Designing a nanobody against plant programmed cell death protein 5

The surface that this nanobody covered on its target, programmed cell death protein 5 from a green plant, was made of two helical stretches and the loop between them. It combined a nonpolar patch of methionine, alanine, leucine and valine with polar glutamines and charged arginines and glutamates. All structures and binding outcomes here were predictions from computer models of the complex, and none was measured.

Target sequence: MADEQQRLAAMMAAQGGKGAPSQEEMEAQEEAKRSAEEQRRAMLASCMTNEARERLSRIAIVKPEKARGVENMILAAAQRGALTAKVSEERLVQLLEQVNEREGASKPKITIQRRRPNLFDDD

Starting nanobody sequence: EVQLVESGGGVVQPGGSLRLSCAASGFTFSNSIWYWYRQAAGIERELIASITSGGRAYYADSVKGRFTISRDNSENTMYLQMNSLRAEDTGLYYCVKDDIYRDSSGNWVLDTHWGQGTLVTVSS

Predicted complex (target, then binder):
Amino acid sequence: MADEQQRLAAMMAAQGGKGAPSQEEMEAQEEAKRSAEEQRRAMLASCMTNEARERLSRIAIVKPEKARGVENMILAAAQRGALTAKVSEERLVQLLEQVNEREGASKPKITIQRRRPNLFDDD
Amino acid sequence: EVQLVESGGGVVQPGGSLRLSCAASGFTFSNSIWYWYRQAAGIERELIASITSGGRAYYADSVKGRFTISRDNSENTMYLQMNSLRAEDTGLYYCVKDDIYRDSSGNWVLDTHWGQGTLVTVSS
Repeated sequence: MADEQQRLAAMMAAQGGKGAPSQEEMEAQEEAKRSAEEQRRAMLASCMTNEARERLSRIAIVKPEKARGVENMILAAAQRGALTAKVSEERLVQLLEQVNEREGASKPKITIQRRRPNLFDDD
Repeated sequence: EVQLVESGGGVVQPGGSLRLSCAASGFTFSNSIWYWYRQAAGIERELIASITSGGRAYYADSVKGRFTISRDNSENTMYLQMNSLRAEDTGLYYCVKDDIYRDSSGNWVLDTHWGQGTLVTVSS
């Protein structure tokens, strides 16, 4: 009785694990993503001032990839103990200006011409 | 490892001038941001001036018009010209350098270096 139930459960798990994610697995993945994003937000709050976070969120509206990259840079530096004080808004502005100087100040092309993503998917 | 050494601090009367220097040694990046932080007794460090590799400068309102930051990339040195000094400018002045670059995976890396500080005393 217990062995047969265990075999049946294993067979059902094997079928579920081989196909597309179940509804429960998709909900668990979404919850994990939400929790990770909340934790990320809390870590940023511990190493950036409120004013700095507000400025970075405004930048994220226009250049989300740059904002995320700068957040990653700050978090990694904090983890290494490289930050001795919270990142102030003034320091953040200088960090962002230095990043722009290395990359150049270019506008995103997406706003005026929507590139067809399938151009690179033809490969 | 990058090491930062400040110099030029001292005792000066109100209205006087000082020029602070900060020299970097070891492997350094020219694409960097230099900062001057100031710490008065019992107060947290404050950013008073900074300059990017392109020469774009920031000044705190308390020093704007009196202090000038500059950098000499060929000597890996940053300067702070302090004019019209006031008693409120008394404090320990720290040189700070942020090096920003991409690693092999394309991620931004921030390396921050702090000097030991040089004391500025403005007293009559």

Residues were numbered sequentially along each chain, without an antibody numbering scheme. In the starting model, the binder's first two antigen-binding loops, CDR1 and CDR2, lay along the target helix that included Glu90 to Glu103. The third, CDR3, reached across both helical stretches, and framework residues added contacts. Each candidate was made from the best design so far, called the parent, and compared with it.

The first candidate carried Gly54Tyr in CDR2, where the glycine only grazed target Glu101. It scored level with the parent, and the mutation was not kept. The tyrosine rested against Glu101, but an added contact with a charged, probably exposed side chain seemed to be worth little.

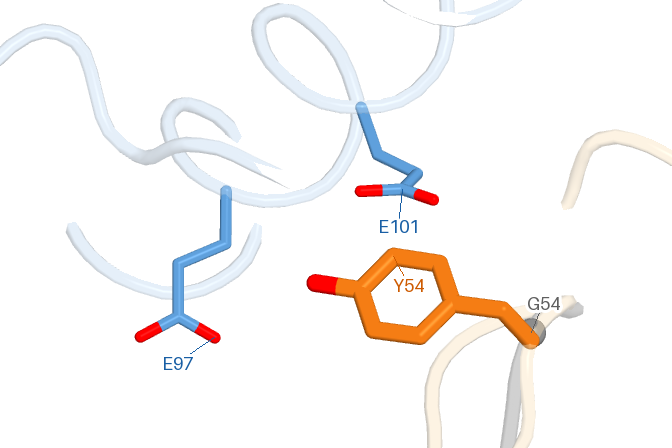
Gly54Tyr is shown near target Glu97 and Glu101, with the old residue in gray, the new one in orange and the target's residues in blue. Only one of the repeated predictions is pictured each time, with dashes for its possible hydrogen bonds; some don't hold up in repeat predictions, and the text doesn't count them.

In CDR3, Asp98Leu replaced an aspartate that formed a salt bridge with target Arg91. This candidate scored far below the parent, and the model could not place it reliably. Leucine resembles aspartate in shape but has no charge, so the loss of the pairing with Arg91 was the likely cause.

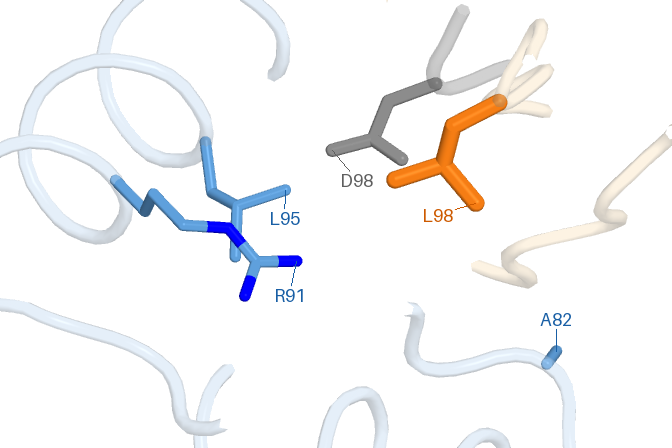
Asp98Leu is shown with target Ala82, Arg91 and Leu95.

Ser53Ala removed a CDR2 hydroxyl that hydrogen-bonded to target Gln98 and Glu101, from a residue whose backbone also bonded to Gln98. The result was about even with the parent, which stayed in place. Alanine retained only the backbone bond. The side-chain bonds apparently contributed little, as often happens when water can satisfy the same groups.

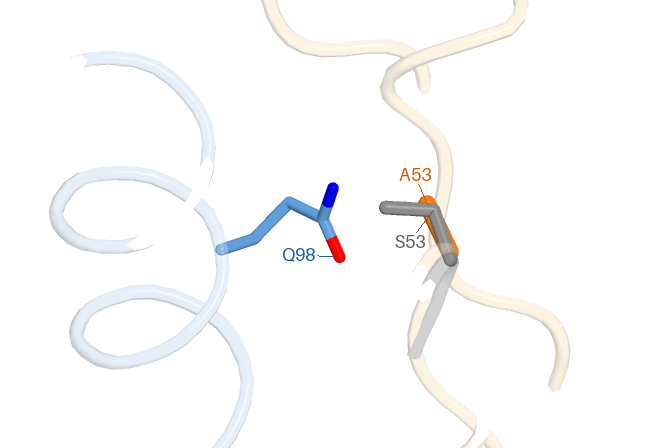
Ser53Ala is shown in an overlay beside target Gln98.

Asp98Ile put a branched, nonpolar side chain in place of the binder's salt bridge partner for target Arg91. It scored below the parent. No dependable arrangement of the complex emerged, and isoleucine, like leucine, presumably suffered from having no charge to offer the arginine.

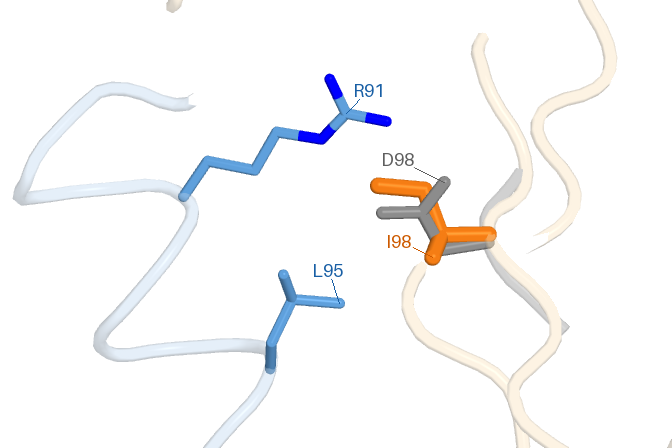
Asp98Ile is shown in an overlay with target Arg91 and Leu95.

The next mutation, Ser50Tyr, enlarged a CDR2 residue that lay against target Gln94 and hydrogen-bonded to it. The candidate scored below the parent. The nanobody docked differently, with the tyrosine against target Ile61, which suggested that the original site had too little room for the ring.

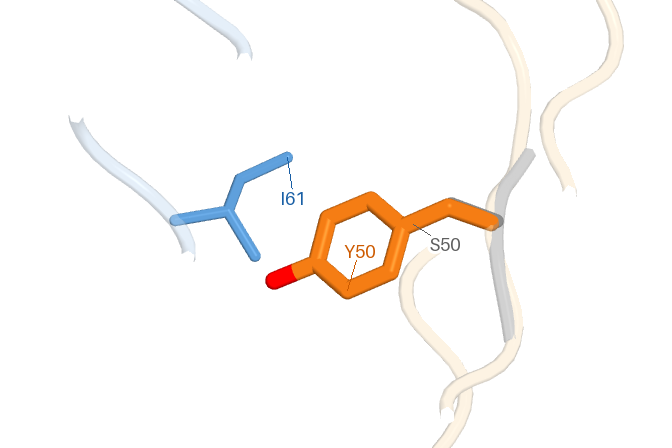
Ser50Tyr is shown in an overlay with target Ile61.

Leu110Lys introduced a charge in CDR3, where the leucine nestled among target Met73, Ala77 and Leu95 and made a backbone hydrogen bond to Arg80. Its score fell below the parent's. In the changed pose, the lysine hydrogen-bonded to target Gln15 and sat close to the like charge of target Lys18. The nonpolar patch was probably a poor home for a charged group.

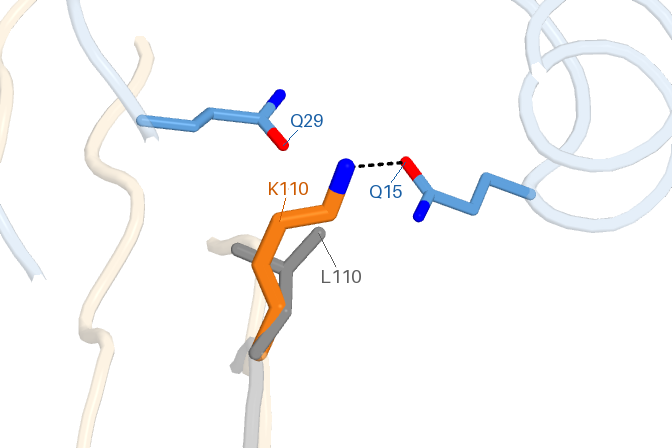
Leu110Lys is shown in an overlay with target Gln15 and Gln29.

Leu110Gly removed that same side chain from its place against target Met73, Ala77 and Leu95. This candidate scored far below the parent and had no trustworthy pose. Glycine would have left the patch uncovered and made the loop more flexible, and either effect could have contributed.

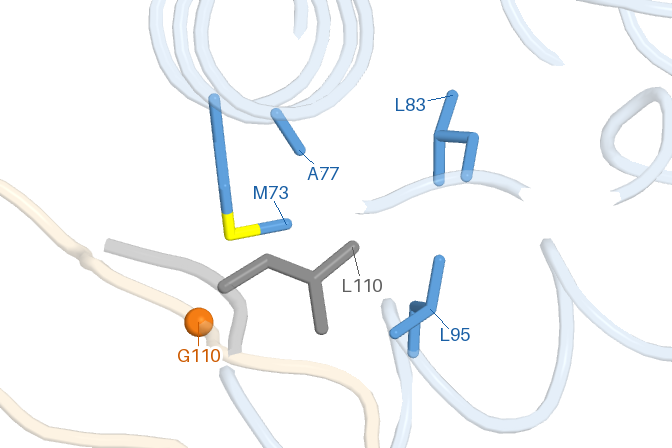
Leu110Gly is shown in an overlay with target Met73, Ala77, Leu83 and Leu95.

With Leu110Pro, a compact ring replaced the leucine on the target's nonpolar patch. The candidate scored below the parent, and its placement was uncertain. Proline is nonpolar too, but it is shorter and constrains the backbone. Together, the substitutions suggested that this position needed both leucine's oily character and its reach.

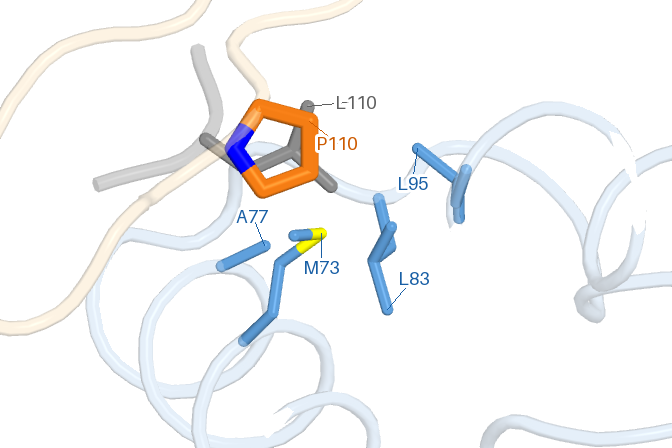
Leu110Pro is shown with target Met73, Ala77, Leu83 and Leu95.

Farther along CDR3, Thr112Trp replaced a threonine that hydrogen-bonded to target Arg91. It scored far below the parent. Without a reliable pose the cause could only be inferred, but tryptophan removed the hydroxyl and may have been too bulky to fit beside the arginine.

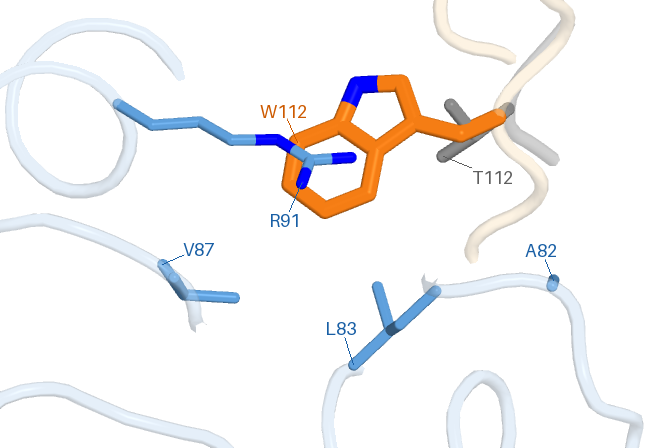
Thr112Trp is shown in an overlay with target Ala82, Leu83, Val87 and Arg91.

Ile100Val trimmed one carbon from a CDR3 side chain that rested on target Leu95 and Gln98. The candidate scored far above the parent and became the new parent. The valine touched target Met73 and Gln98, and its backbone hydrogen-bonded to target Arg102. Elsewhere, binder Asn31 gained a backbone hydrogen bond to target Gln98, and framework Trp114 met target Ala85. Binder Ser53 lost its side-chain bonds to target Gln98 and Glu101, while binder Arg56 no longer leaned on target Glu97. The smaller residue may have let the loop settle more snugly against the helices, with adjustments spreading across the interface.

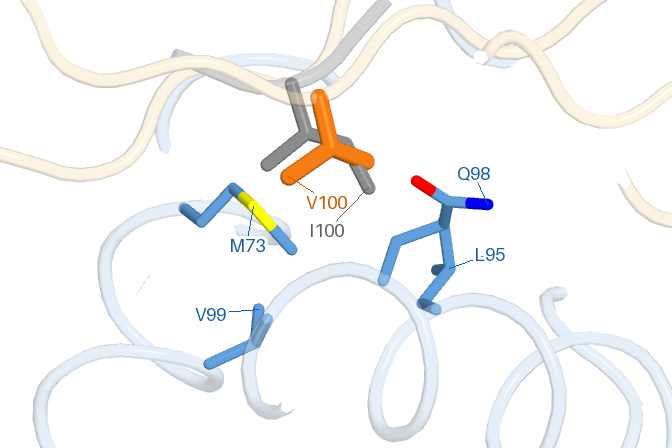
Ile100Val is shown with target Met73, Leu95, Gln98 and Val99.

With Val100 carried forward, Trp108Arg replaced a CDR3 ring that lay across target Met73, Val99, Arg102 and Glu103. The score dropped far below that of the parent. The nanobody took up a different pose, in which the new arginine found no consistent partner. It probably could not reproduce the broad nonpolar face of tryptophan, and its charge may have been unwelcome near target Arg102.

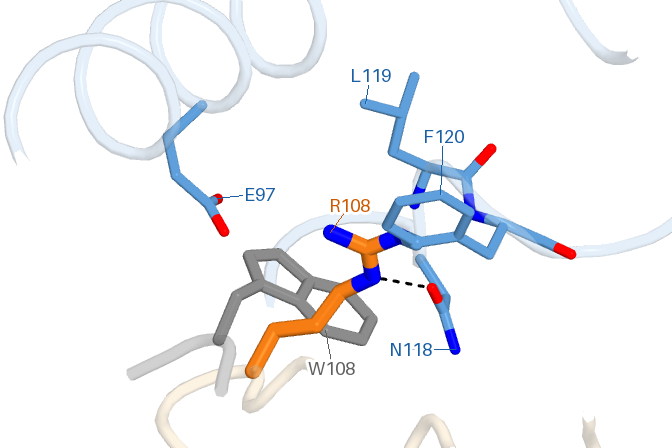
Trp108Arg is shown in an overlay with target Glu97, Asn118, Leu119 and Phe120.

Ser50Tyr was then made in this parent, where the serine only brushed target Glu90 and Gln94. It scored far below the parent. Once again the binder docked differently, with the tyrosine on target Ile61. Even with so little contact, the serine seemed to matter because it was small.

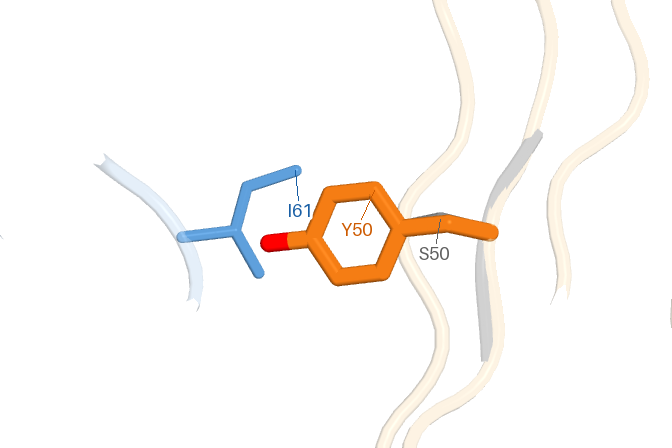
Ser50Tyr is shown in an overlay beside target Ile61.

Asp98Tyr exchanged the binder's aspartate, which now touched target Leu95 as well as pairing with Arg91, for a polar aromatic residue. This candidate scored far below the parent. The pose shifted, and the tyrosine lay against target Thr84 and hydrogen-bonded to both Thr84 and Arg91. Binder Tyr37 and Thr52 gained contacts, but binder Thr112 lost its bond to Arg91, and binder Trp114 lost its bond to Thr84 and its contact with target Ala85. The new interactions apparently could not repay the loss of the salt bridge and its neighbors.

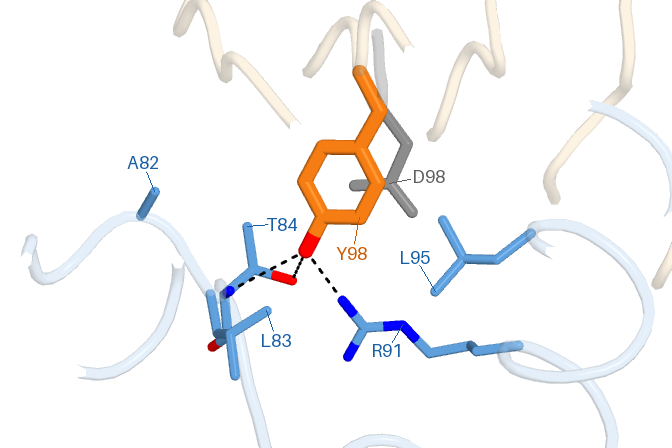
Asp98Tyr is shown with target Ala82, Leu83, Thr84, Arg91 and Leu95.

In CDR2, Tyr58Arg replaced a ring that rested against target Glu90. Candidate and parent scored about the same, so the tyrosine stayed. The arginine formed a salt bridge with target Glu97, seemingly trading one contact for another of similar value.

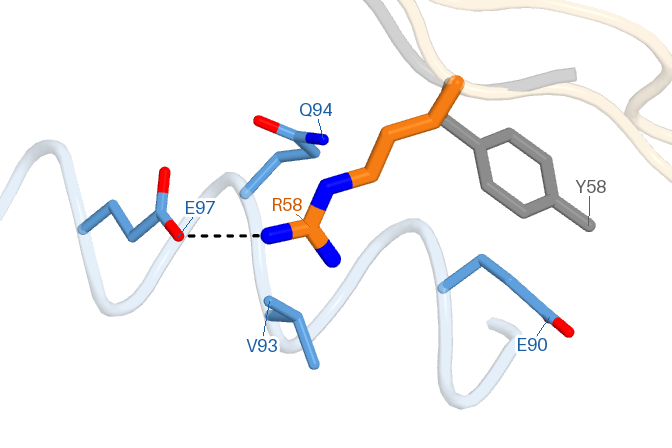
Tyr58Arg is shown with target Glu90, Val93, Gln94 and Glu97.

Arg102His changed the binder's own Arg102, a CDR3 residue that made only glancing contact with target Glu103 in this parent. It scored below the parent. The histidine just skimmed the target's Arg102, and such faint contacts did not explain the result. A weaker attraction to Glu103 was one possibility, since the binder's arginine had formed a salt bridge with it in the starting model.

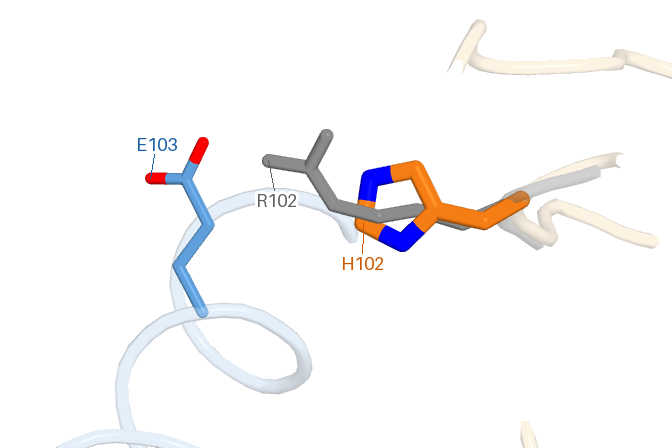
The binder's Arg102His is shown with target Glu103.

Asp98Trp placed the largest side chain where the binder's aspartate paired with target Arg91 and touched Leu95. The candidate came in below the parent. In a shifted pose, the ring lay against target Leu83, Arg91 and Leu95. Binder Ser32, Tyr35 and Tyr37 gained hydrogen bonds, while binder Val100, Thr112 and Trp114 lost theirs. As with every other replacement here, the missing negative charge was the simplest explanation.

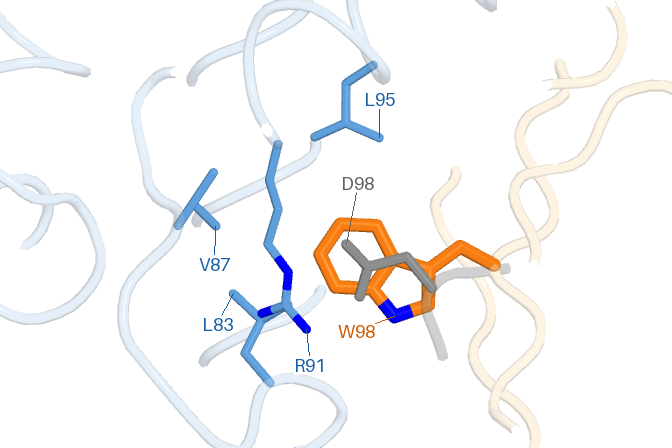
Asp98Trp is shown with target Leu83, Val87, Arg91 and Leu95.

In CDR1, Ile33Val shortened a side chain that sat against target Gln94, Leu95 and Gln98. It scored above the parent and took its place. The valine kept the glutamine contacts and gave up Leu95. Binder Asp98 gained a backbone hydrogen bond to target Gln98, and binder Thr112 reached target Ala82, suggesting that less bulk in CDR1 allowed CDR3 to sit closer.

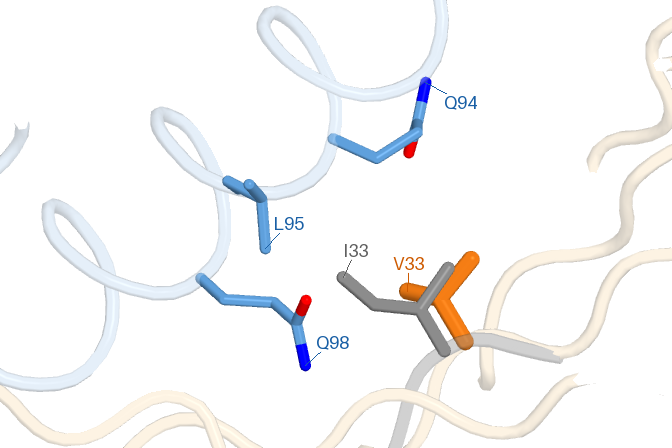
Ile33Val is shown with target Gln94, Leu95 and Gln98.

In the parent carrying both valines, Trp108Thr put a small polar residue in place of the ring spanning target Met73, Val99, Arg102 and Glu103. The candidate scored below the parent. Threonine scarcely reached Met73 and Val99, and binder Thr112 lost its contact with target Ala82. Like arginine, it presumably lacked the wide, flat surface that suited this site.

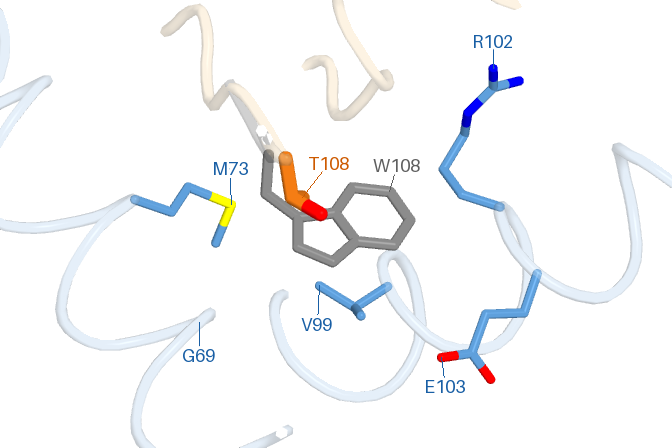
Trp108Thr is shown with target Gly69, Met73, Val99, Arg102 and Glu103.

The best design overall carried Ile100Val and Ile33Val. It scored far above the starting nanobody, and its interface was predicted with confidence.

Final nanobody sequence: EVQLVESGGGVVQPGGSLRLSCAASGFTFSNSVWYWYRQAAGIERELIASITSGGRAYYADSVKGRFTISRDNSENTMYLQMNSLRAEDTGLYYCVKDDVYRDSSGNWVLDTHWGQGTLVTVSS

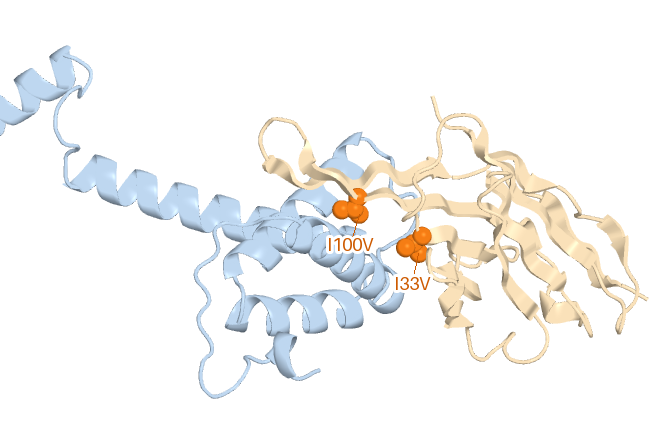
The whole final complex is shown with the target in pale blue, the binder in pale orange and the side chains that differ from the start as orange spheres.

Taken together, the predictions favored a binder whose CDR3 both paired with target Arg91 and covered the nonpolar patch. For the arginine, that meant a negatively charged aspartate at binder position 98 and a small hydrogen-bonding threonine at 112. For the patch, it meant leucine at 110 against target Met73, Ala77 and Leu95, and a broad aromatic tryptophan at 108 over target Met73 and Val99. Valine was preferred to the slightly larger isoleucine at binder positions 100 and 33. Arginine was preferred to histidine at binder position 102, where it paired with target Glu103 in the final model.

The predictions disfavored removing the charge at binder position 98, putting large rings at 50 or 112, and shrinking or charging the side chains at 108 and 110. They were indifferent to the mutations tried at CDR2 positions 53, 54 and 58, even when these added a contact or a salt bridge. Predicted binding improved when the main charged and nonpolar contacts were kept and the side chains beside them were slightly trimmed.